# Designing a minibinder against dynein light chain

One phenylalanine of dynein light chain is approached from several sides at once by the starting binder, which lays a strand along either side of it. The target is an insect (Endopterygota) dynein light chain, and the binder has 83 residues.

Target: MSVRNDGGLTKAITNRKMADDEKEKEGGDKRIVHVYPLVKHSDMIDEMRTEAVDLSITACEKFSSDYEQAAKVIKETLDKKFGTYWHVIVGEGFGFQVSYETNNLLYLFFAGNLAIVAWKCS

Starting binder: GVRRATFSGTTPPPAPGRKARVSAVLYLPLGDDPDDPEAADEREEVRVVFEYDADGRLVRAPPDDEPNLDRYRRAAALIVPPQ

Computed backbone of the complex, before any changes:
Amino acid sequence: MSVRNDGGLTKAITNRKMADDEKEKEGGDKRIVHVYPLVKHSDMIDEMRTEAVDLSITACEKFSSDYEQAAKVIKETLDKKFGTYWHVIVGEGFGFQVSYETNNLLYLFFAGNLAIVAWKCS
Amino acid sequence: GVRRATFSGTTPPPAPGRKARVSAVLYLPLGDDPDDPEAADEREEVRVVFEYDADGRLVRAPPDDEPNLDRYRRAAALIVPPQ
């Protein structure tokens, strides 16, 4: 498909690239997906990661139809707990490329297709 | 000093027949001119929302007359909308 209007955010963007090179886990389909988060990648230390996952899931459950409010709450809570300059993306079907301060990245899936990316970068 | 790294990825598409929705809250520099170091010293909170239909067409974006389109474009450099 050819590119959209030059005034748009991106030019010829077709999100065909899936994460096909990731390992597929057969057993995941038989669990309650919306209540079982999957930490896809994180370099946080264990205690920080547990807190960040818990607060992220809490926000997404509370605002399950409002990704803007969920992202805002996650960002604000991370700022309070772990210092300022947090960035948060909540959504489906996107790619991302970010620069971040080491030990301050969380990338997780929740409720099937919902992705949450959080990182600190001042 | 603070050590930095890069990380990239793609996320699963929405369920068939659903729009792709992405919301982000970012803390970005006011400017991106590499020849102007003062433009990179201050940060602002930037909120962006993308919505695309099942054909990958943008159905929600800032209006063309948005006075802060440059901030929106800088945010989009971090986030590739559904493609």
């Amino acid at each position: 498909m050819s590119v959209r209007n030059d005034g748009g955010l991106t030019k010829a963007i077709t999100n065909r690239k899936m994460a096909d090179d990731e390992k597929e886990k057969e057993g995941g389909d038989k669990r309650i997906v919306h209540v079982y988060p999957l930490v896809k990648h994180s370099d946080m230390i264990d205690e920080m990661r547990t807190e960040a996952v818990d607060l992220s899931i809490t926000a997404c459950e509370k605002f399950s139809s409002d990704y803007e409010q969920a992202a805002k709450v996650i960002k604000e809570t991370l700022d309070k707990k772990f210092g300022t300059y947090w960035h948060v993306i909540v959504g489906e079907g996107f790619g991302f490329q970010v620069s971040y301060e080491t030990n301050n990245l969380l990338y997780l899936f929740f409720a099937g297709n919902l992705a949450i990316v959080a990182w600190k970068c001042s | 000093g603070v050590r930095r790294a890069t990380f990239s990825g793609t996320t699963p598409p929405p369920a068939p027949g659903r729009k792709a929705r992405v919301s982000a809250v970012l803390y970005l520099p006011l400017g991106d001119d590499p020849d102007d170091p003062e433009a990179a010293d201050e940060r602002e909170e930037v909120r962006v929302v993308f919505e695309y239909d099942a054909d990958g067409r943008l159905v929600r974006a800032p209006p063309d007359d948005e006075p802060n389109l440059d901030r929106y474009r800088r945010a989009a450099a971090l986030i590739v909308p559904p493609q």

That phenylalanine is the target's F94. The binder's first strand pairs with the target backbone around F94–T102, and its second with H87–E92, beside the helix carrying E68 and K75.

All structures here are modelled, and every effect on binding is a prediction, not a measurement. Each variant is compared with the reference, meaning the best design so far. Substitutions are always in the binder.

## F7→I/S23→A

This pair is predicted to improve binding and becomes the reference. On the first strand, I7 fills the target pocket of H41, F96, Y100 and L105, giving up only the ring's contact with Y107. On the second, A23 sits against the target's Y67 and E68 just as serine did. Dropping a hydroxyl may suit that snug spot, but neither change is isolated.

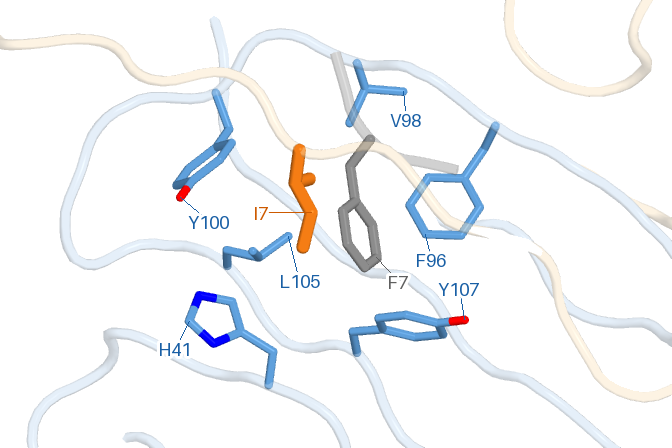
F7→I among the target's H41, F96, Y100, L105 and Y107, with the old side chain gray, the new one orange and target residues blue. The close-ups each come from a single predicted structure, whose polar contacts are dashed; the discussion ignores those that don't recur across predictions.

## R18→G/L26→M/E51→P

The variant ranks lower. M26 keeps the target's H87 but trades W119 for I89, and binder I79 loses touch with target F94. Positions 18 and 51 make no lasting target contact before or after. Poorer hydrophobic packing could be responsible, as could a proline in the third strand.

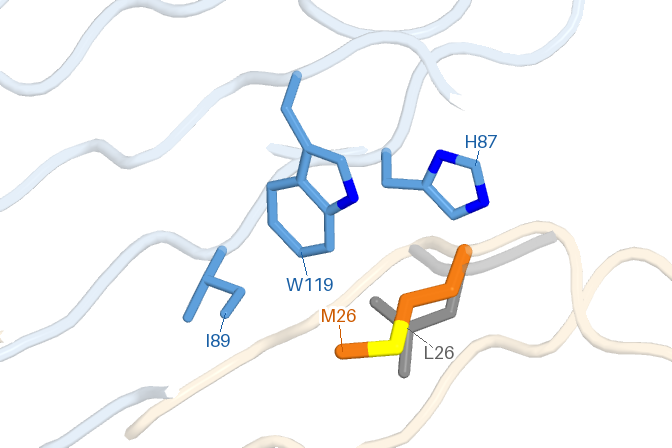
L26→M with the target's H87, I89 and W119.

## A20→L/R21→H/A61→L/L78→S

This one scores below the reference too. H21 still pairs with the target's E92 backbone but no longer lies against Y67, as the longer arginine did. S78 preserves the backbone bond to target Q97, and neither new leucine settles on the target. Losing the Y67 contact is one plausible cost.

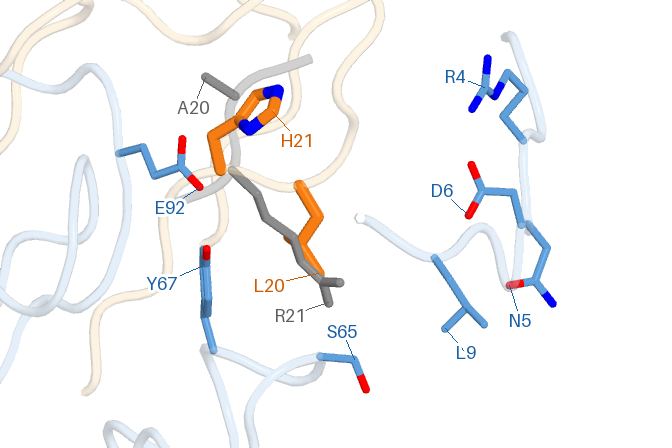
R21→H and A20→L, with target residues including S65, Y67 and E92.

## A5→L/I7→F/G9→D/Y27→S

These substitutions rank level with the reference and are not kept. D9 gains a salt bridge to the target's K40 and a hydrogen bond to Y107, which F7 also reaches again. L5 rests on target Y100 as alanine did, while S27 loses side-chain packing against H87. Gains and losses may cancel.

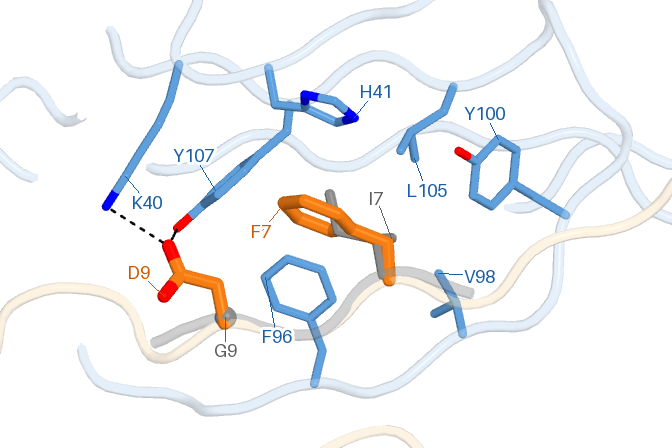
I7→F and G9→D near the target's K40, H41, F96 and Y107.

## P62→R/L78→I/V80→R

The result is a better predicted binder, and all three substitutions carry forward. Where proline made no contact, R62 reaches from the fourth strand to form a salt bridge with the target's E68. I78, in the second helix, adds packing on target W119. Valine at 80 only grazed target G95, whereas R80 pairs with its backbone and hydrogen-bonds to Q97. Binder R18 also finds the target's E92. Any of these could contribute.

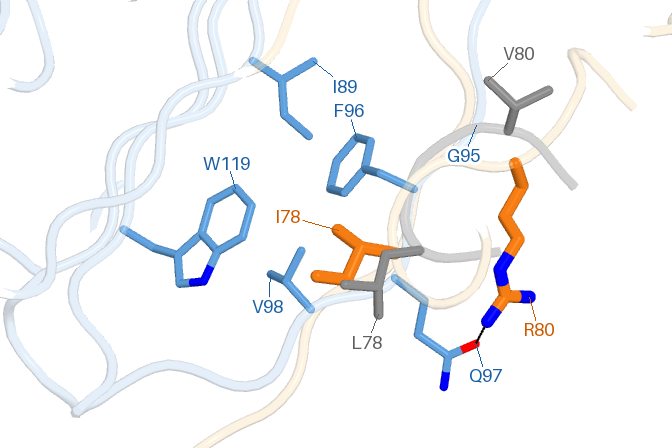
L78→I and V80→R with the target's G95, Q97 and W119.

## A24→E/I79→G

This pair scores far below the reference, and the model cannot place it reliably on the target. Both original residues lay against the target's I89, and I79 also against F94. Putting a charge into that hydrophobic patch while removing a large nonpolar side chain probably undermines it.

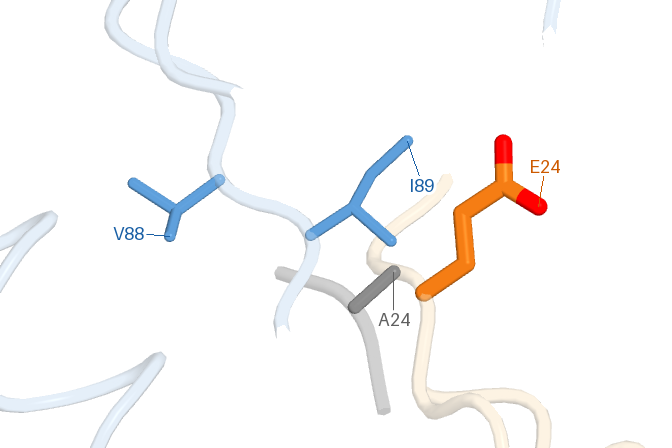
A24→E beside the target's V88 and I89, with the variant laid onto the earlier design's pose.

## A5→V/G9→Y/V25→I/R43→L

This variant also ranks far lower, with no trustworthy complex to inspect. In the reference, A5 and G9 pair with the target's Y100 and F96, V25 fits against A71, K72 and K75, and R43 just brushes S122. Three strand positions grow at once, so crowding is a reasonable guess, with glycine to tyrosine the biggest jump.

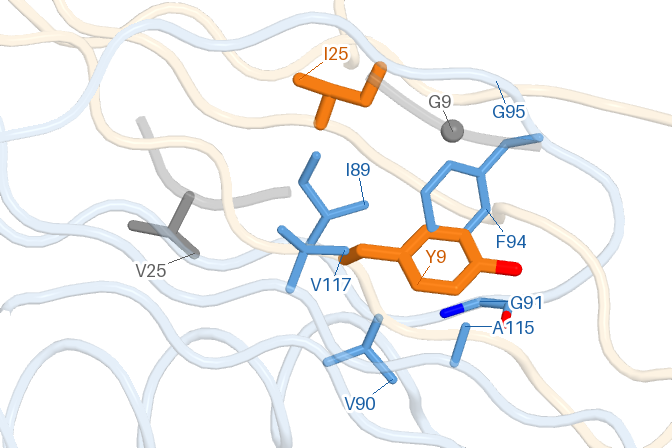
V25→I and G9→Y, laid onto the earlier design's pose, with target residues including I89, F94 and G95.

## Y27→E/E38→A/R47→Q/V49→T

This set is expected to help and becomes the reference. At the end of the second strand, E27 retains tyrosine's contacts with the target's Y85 and H87 and adds a salt bridge to K75, despite sitting near D79. On the third strand, Q47 removes a positive charge beside target K72, and T49 adds a hydrogen bond to E68. A38 is away from the interface. A better polar match to the target helix is the likely shared explanation.

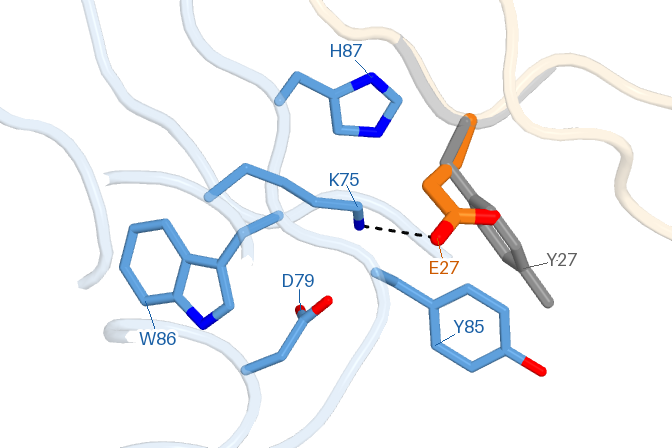
Y27→E with the target's K75, D79, Y85 and H87.

## T10→V/R21→Q

Predicted binding is essentially unchanged, so the reference stays. Position 10 only skims the target with either side chain. Q21 keeps both the packing on target Y67 and the backbone bond to E92, suggesting that a long, flexible side chain can serve here without a charge.

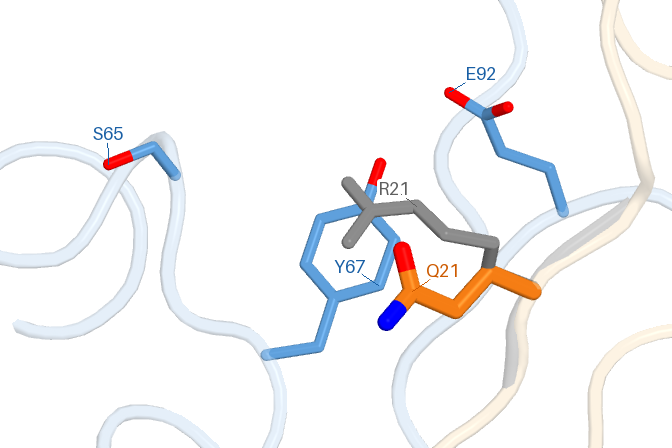
R21→Q near the target's S65, Y67 and E92.

## S8→R/A20→R

The pair scores about the same as the reference and is set aside. R8 lies against the target's Q97 as serine did, while binder R80 loses its hydrogen bond to that residue and gains contact with F96. R20 sits more loosely by target G93 than alanine did. Neither new arginine forms a salt bridge.

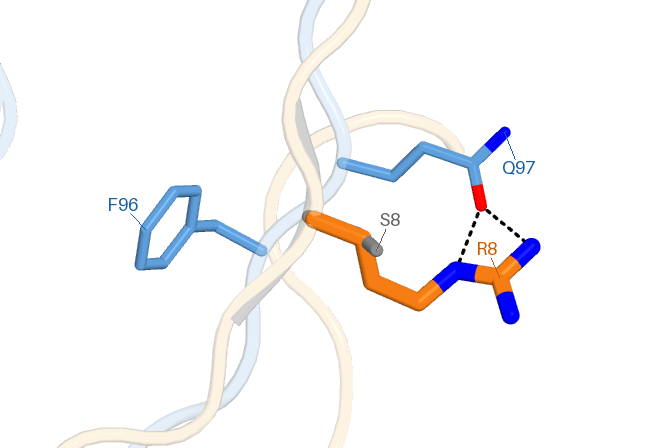
S8→R beside the target's F96 and Q97.

## I7→F/T11→R/V25→A

These changes are predicted to impair binding. T11, just past the first strand, hydrogen-bonds to the target's G93 and F94 backbone and nestles among F94, F96, Y107 and A115. R11 reaches instead toward F109 and G112–L114, and neighbouring binder P12 loses its hold on G93 and F109. A25 drops the contact with target K72, while F7 regains Y107. The disrupted threonine site looks the likeliest cause.

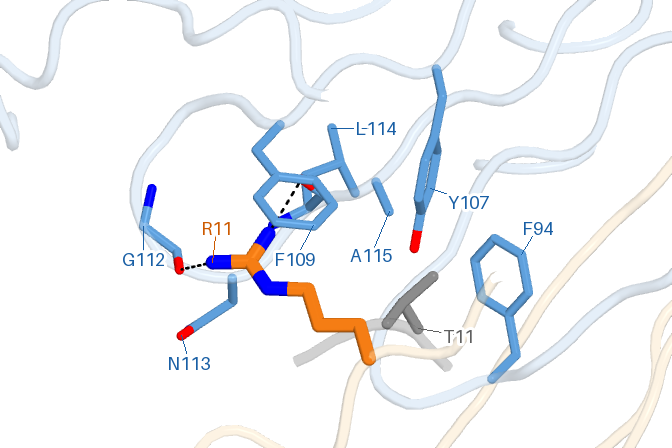
T11→R with the target's F94, Y107, F109, G112 and L114.

## I7→L/E27→A

The variant ties with the reference and is not adopted. L7 occupies the same target pocket, touching Y107 instead of Y100. A27 gives up the salt bridge to target K75 but also escapes the negative charge of D79. Unless leucine compensates, that bridge seems to offer little net benefit.

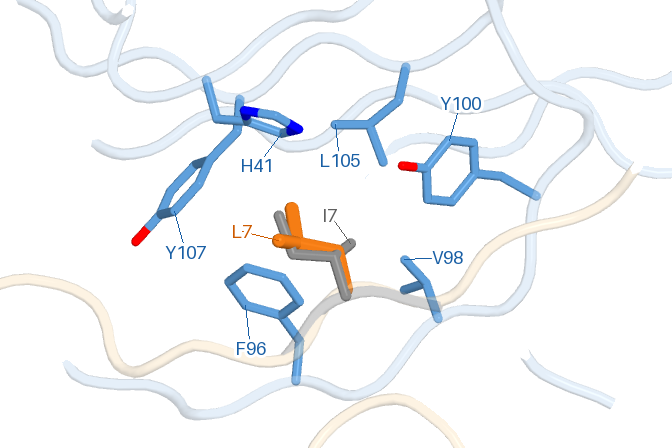
I7→L among the target's H41, F96, Y100, L105 and Y107.

## A5→I/P14→R

This is a poorer predicted binder. I5 keeps alanine's backbone bond and packing with the target's Y100. In the loop between the first two strands, P14 rested on target E92, whereas R14 only grazes E92 and N113. The proline may have been holding that loop in shape.

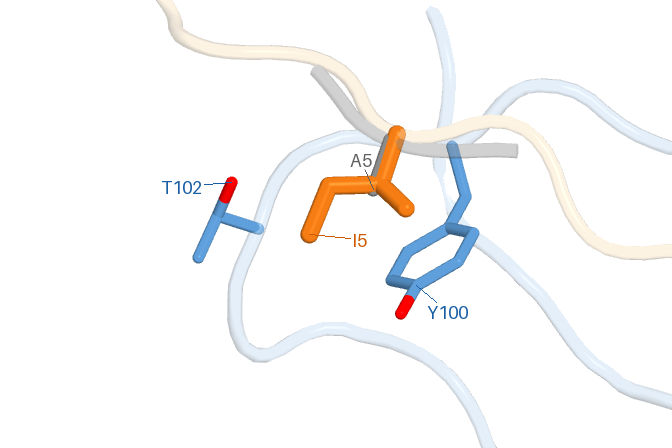
A5→I next to the target's Y100 and T102.

## A20→R/E66→P

The pair ranks higher and is carried forward. The contacts hardly explain why: R20 lies on the target's G93 as alanine did, P66 makes no steady contact, and binder R80 adds packing on F96. Since A20→R also appeared in a tied variant, loop stiffening by P66 is a candidate, though untested alone.

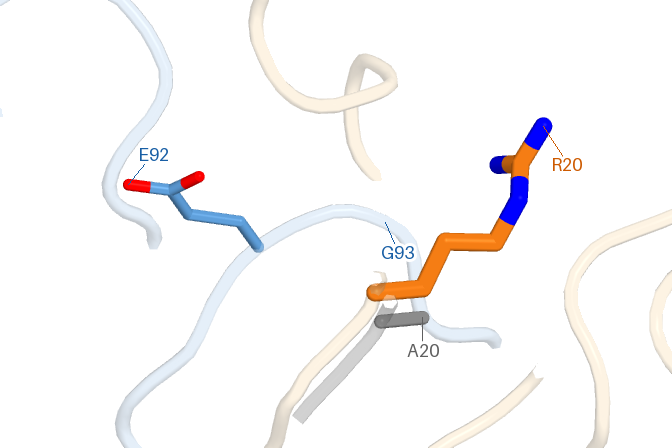
A20→R beside the target's E92 and G93.

## E27→F/R80→P

These substitutions are expected to hurt. F27 keeps the target's Y85 and H87 but cannot form a salt bridge with K75, which binder E45 takes over. P80 has no amide hydrogen to donate, and both the backbone bond to target G95 and the side-chain bond to Q97 disappear. The earlier tie with A27 makes position 80 the stronger suspect.

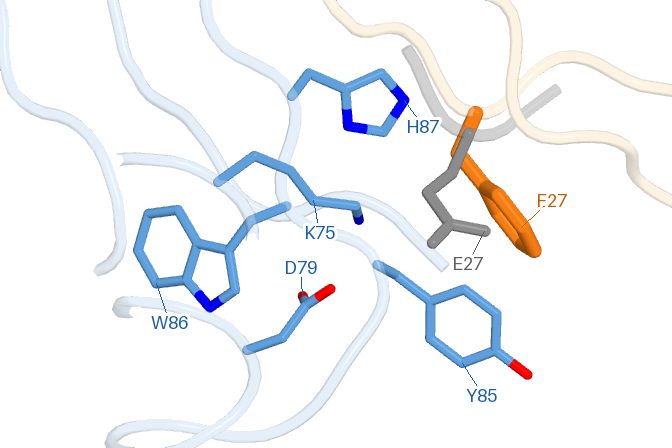
E27→F with the target's K75, D79, Y85 and H87.

## R3→M/I7→Q/E27→Q/T49→N

The variant falls far below the reference. Q7 hydrogen-bonds to the target's H41, but it puts a polar amide into a largely hydrophobic pocket, which may be costly. Q27 reduces the salt bridge with target K75 to a hydrogen bond, and N49 loses threonine's bond to E68. M3 still pairs with target T102. Several losses may be adding up.

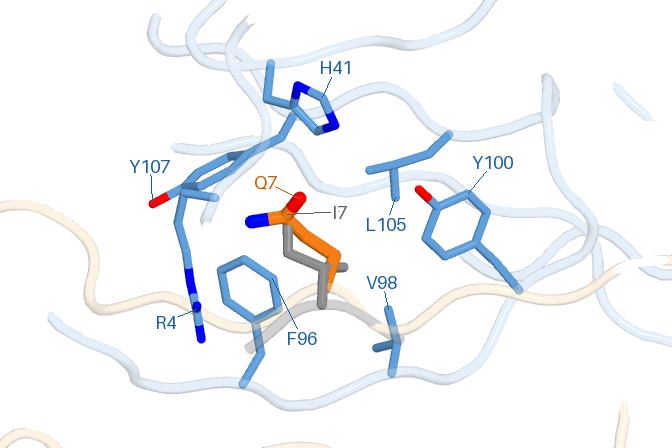
I7→Q in the target pocket of H41, F96, Y100 and L105.

## V2→S/P14→R

This pair scores below the reference. S2 touches the target's E101 as valine did. R14 now hydrogen-bonds to target Y67 and packs on E92 and N113, but binder R18 loses its salt bridge to E92, and I7 and T11 slip off F96. Both variants containing P14→R rank lower, which points toward keeping proline.

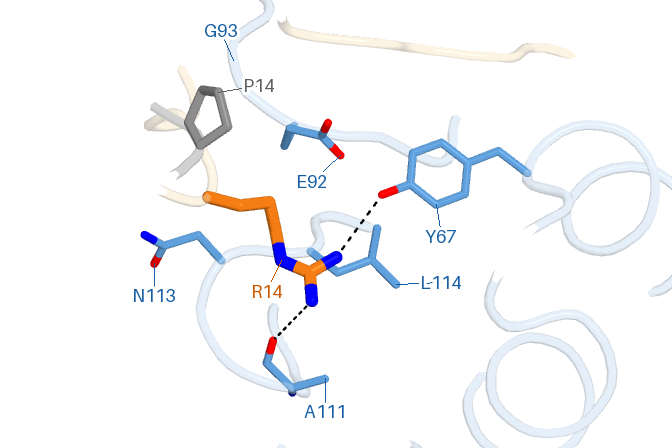
P14→R near the target's Y67, E92 and N113.

## R18→E/I79→P

Predicted binding is much poorer. Reversing the charge at loop position 18 removes the salt bridge to the target's E92. P79 touches target F94 instead of I89, and adjacent binder I78 loses both its backbone bond to Q97 and its packing on W119. Proline probably distorts this segment, although the charge reversal may share the blame.

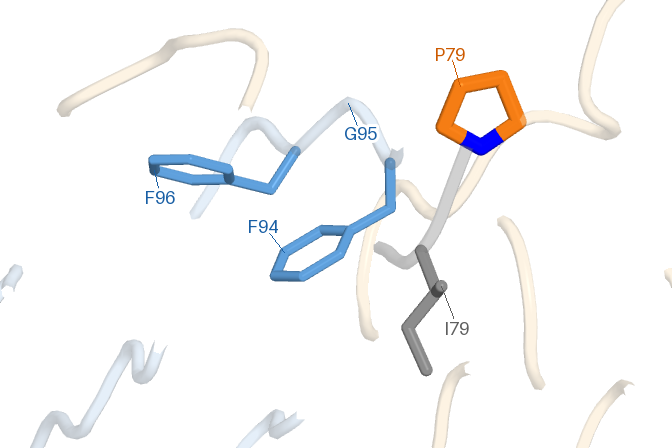
I79→P with the target's F94, G95 and F96, the old binder laid onto the new pose.

## R4→M/A15→F/R43→D

This set ranks far lower. R4 and R43 both hydrogen-bonded to the backbone of S122, the target's last residue. M4 packs along target S99–E101 and D43 stays against Y85, but neither keeps that bond. F15 gains packing on target N113. Removing positive charges and adding a negative one near a terminal carboxylate is a plausible reason for the drop.

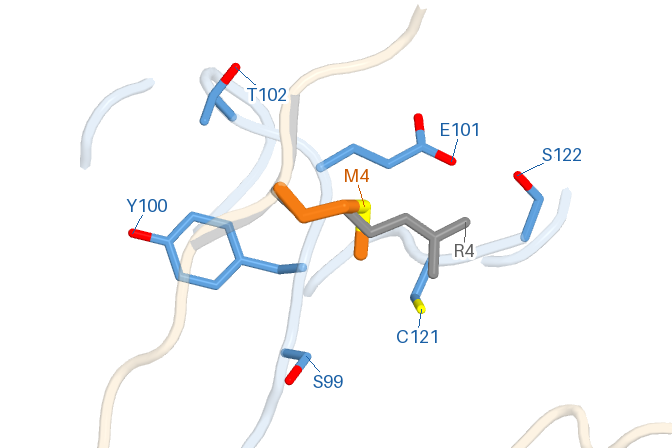
R4→M with the target's S99, Y100, E101 and S122.

## What this target wants

The best design is the reference established by A20→R/E66→P. It ranks far above the start, with a confidently predicted interface, and also carries F7→I/S23→A, P62→R/L78→I/V80→R and Y27→E/E38→A/R47→Q/V49→T.

Final binder: GVRRATISGTTPPPAPGRKRRVAAVLELPLGDDPDDPAAADEREEVQVTFEYDADGRLVRARPDDPPNLDRYRRAAAIIRPPQ

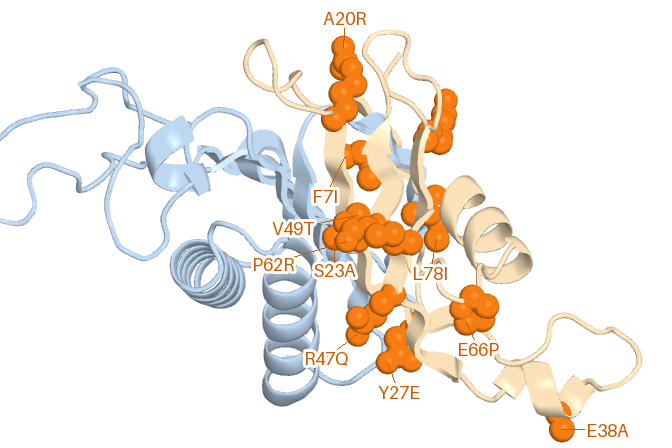
The final complex, with the target pale blue, the binder pale orange and side chains that differ from the start shown as orange spheres.

The predictions favor backbone pairing along both target strands, supported by compact nonpolar side chains. Binder position 7 suits isoleucine or leucine in the H41/F96/L105 pocket, with phenylalanine also accommodated. T11 suits the niche by target F94, and P14 appears to support the following loop. Binder A24 and I79 cover target I89, while L26 and I78 cover W119.

Around that core, the predictions favor complementary polar groups: binder R4 and R43 at the target's C-terminus, R18 by E92, T49 and R62 by E68, and R80 by Q97. Position 21 does well with a long side chain over target Y67, and position 27 is more forgiving.

The changes to avoid are polar residues at binder positions 7 and 24, arginine at 11 or 14, glycine at 79, proline at 79 or 80, and enlarging several tightly placed strand residues together. Every variant combines substitutions, so these preferences for individual positions remain inferences.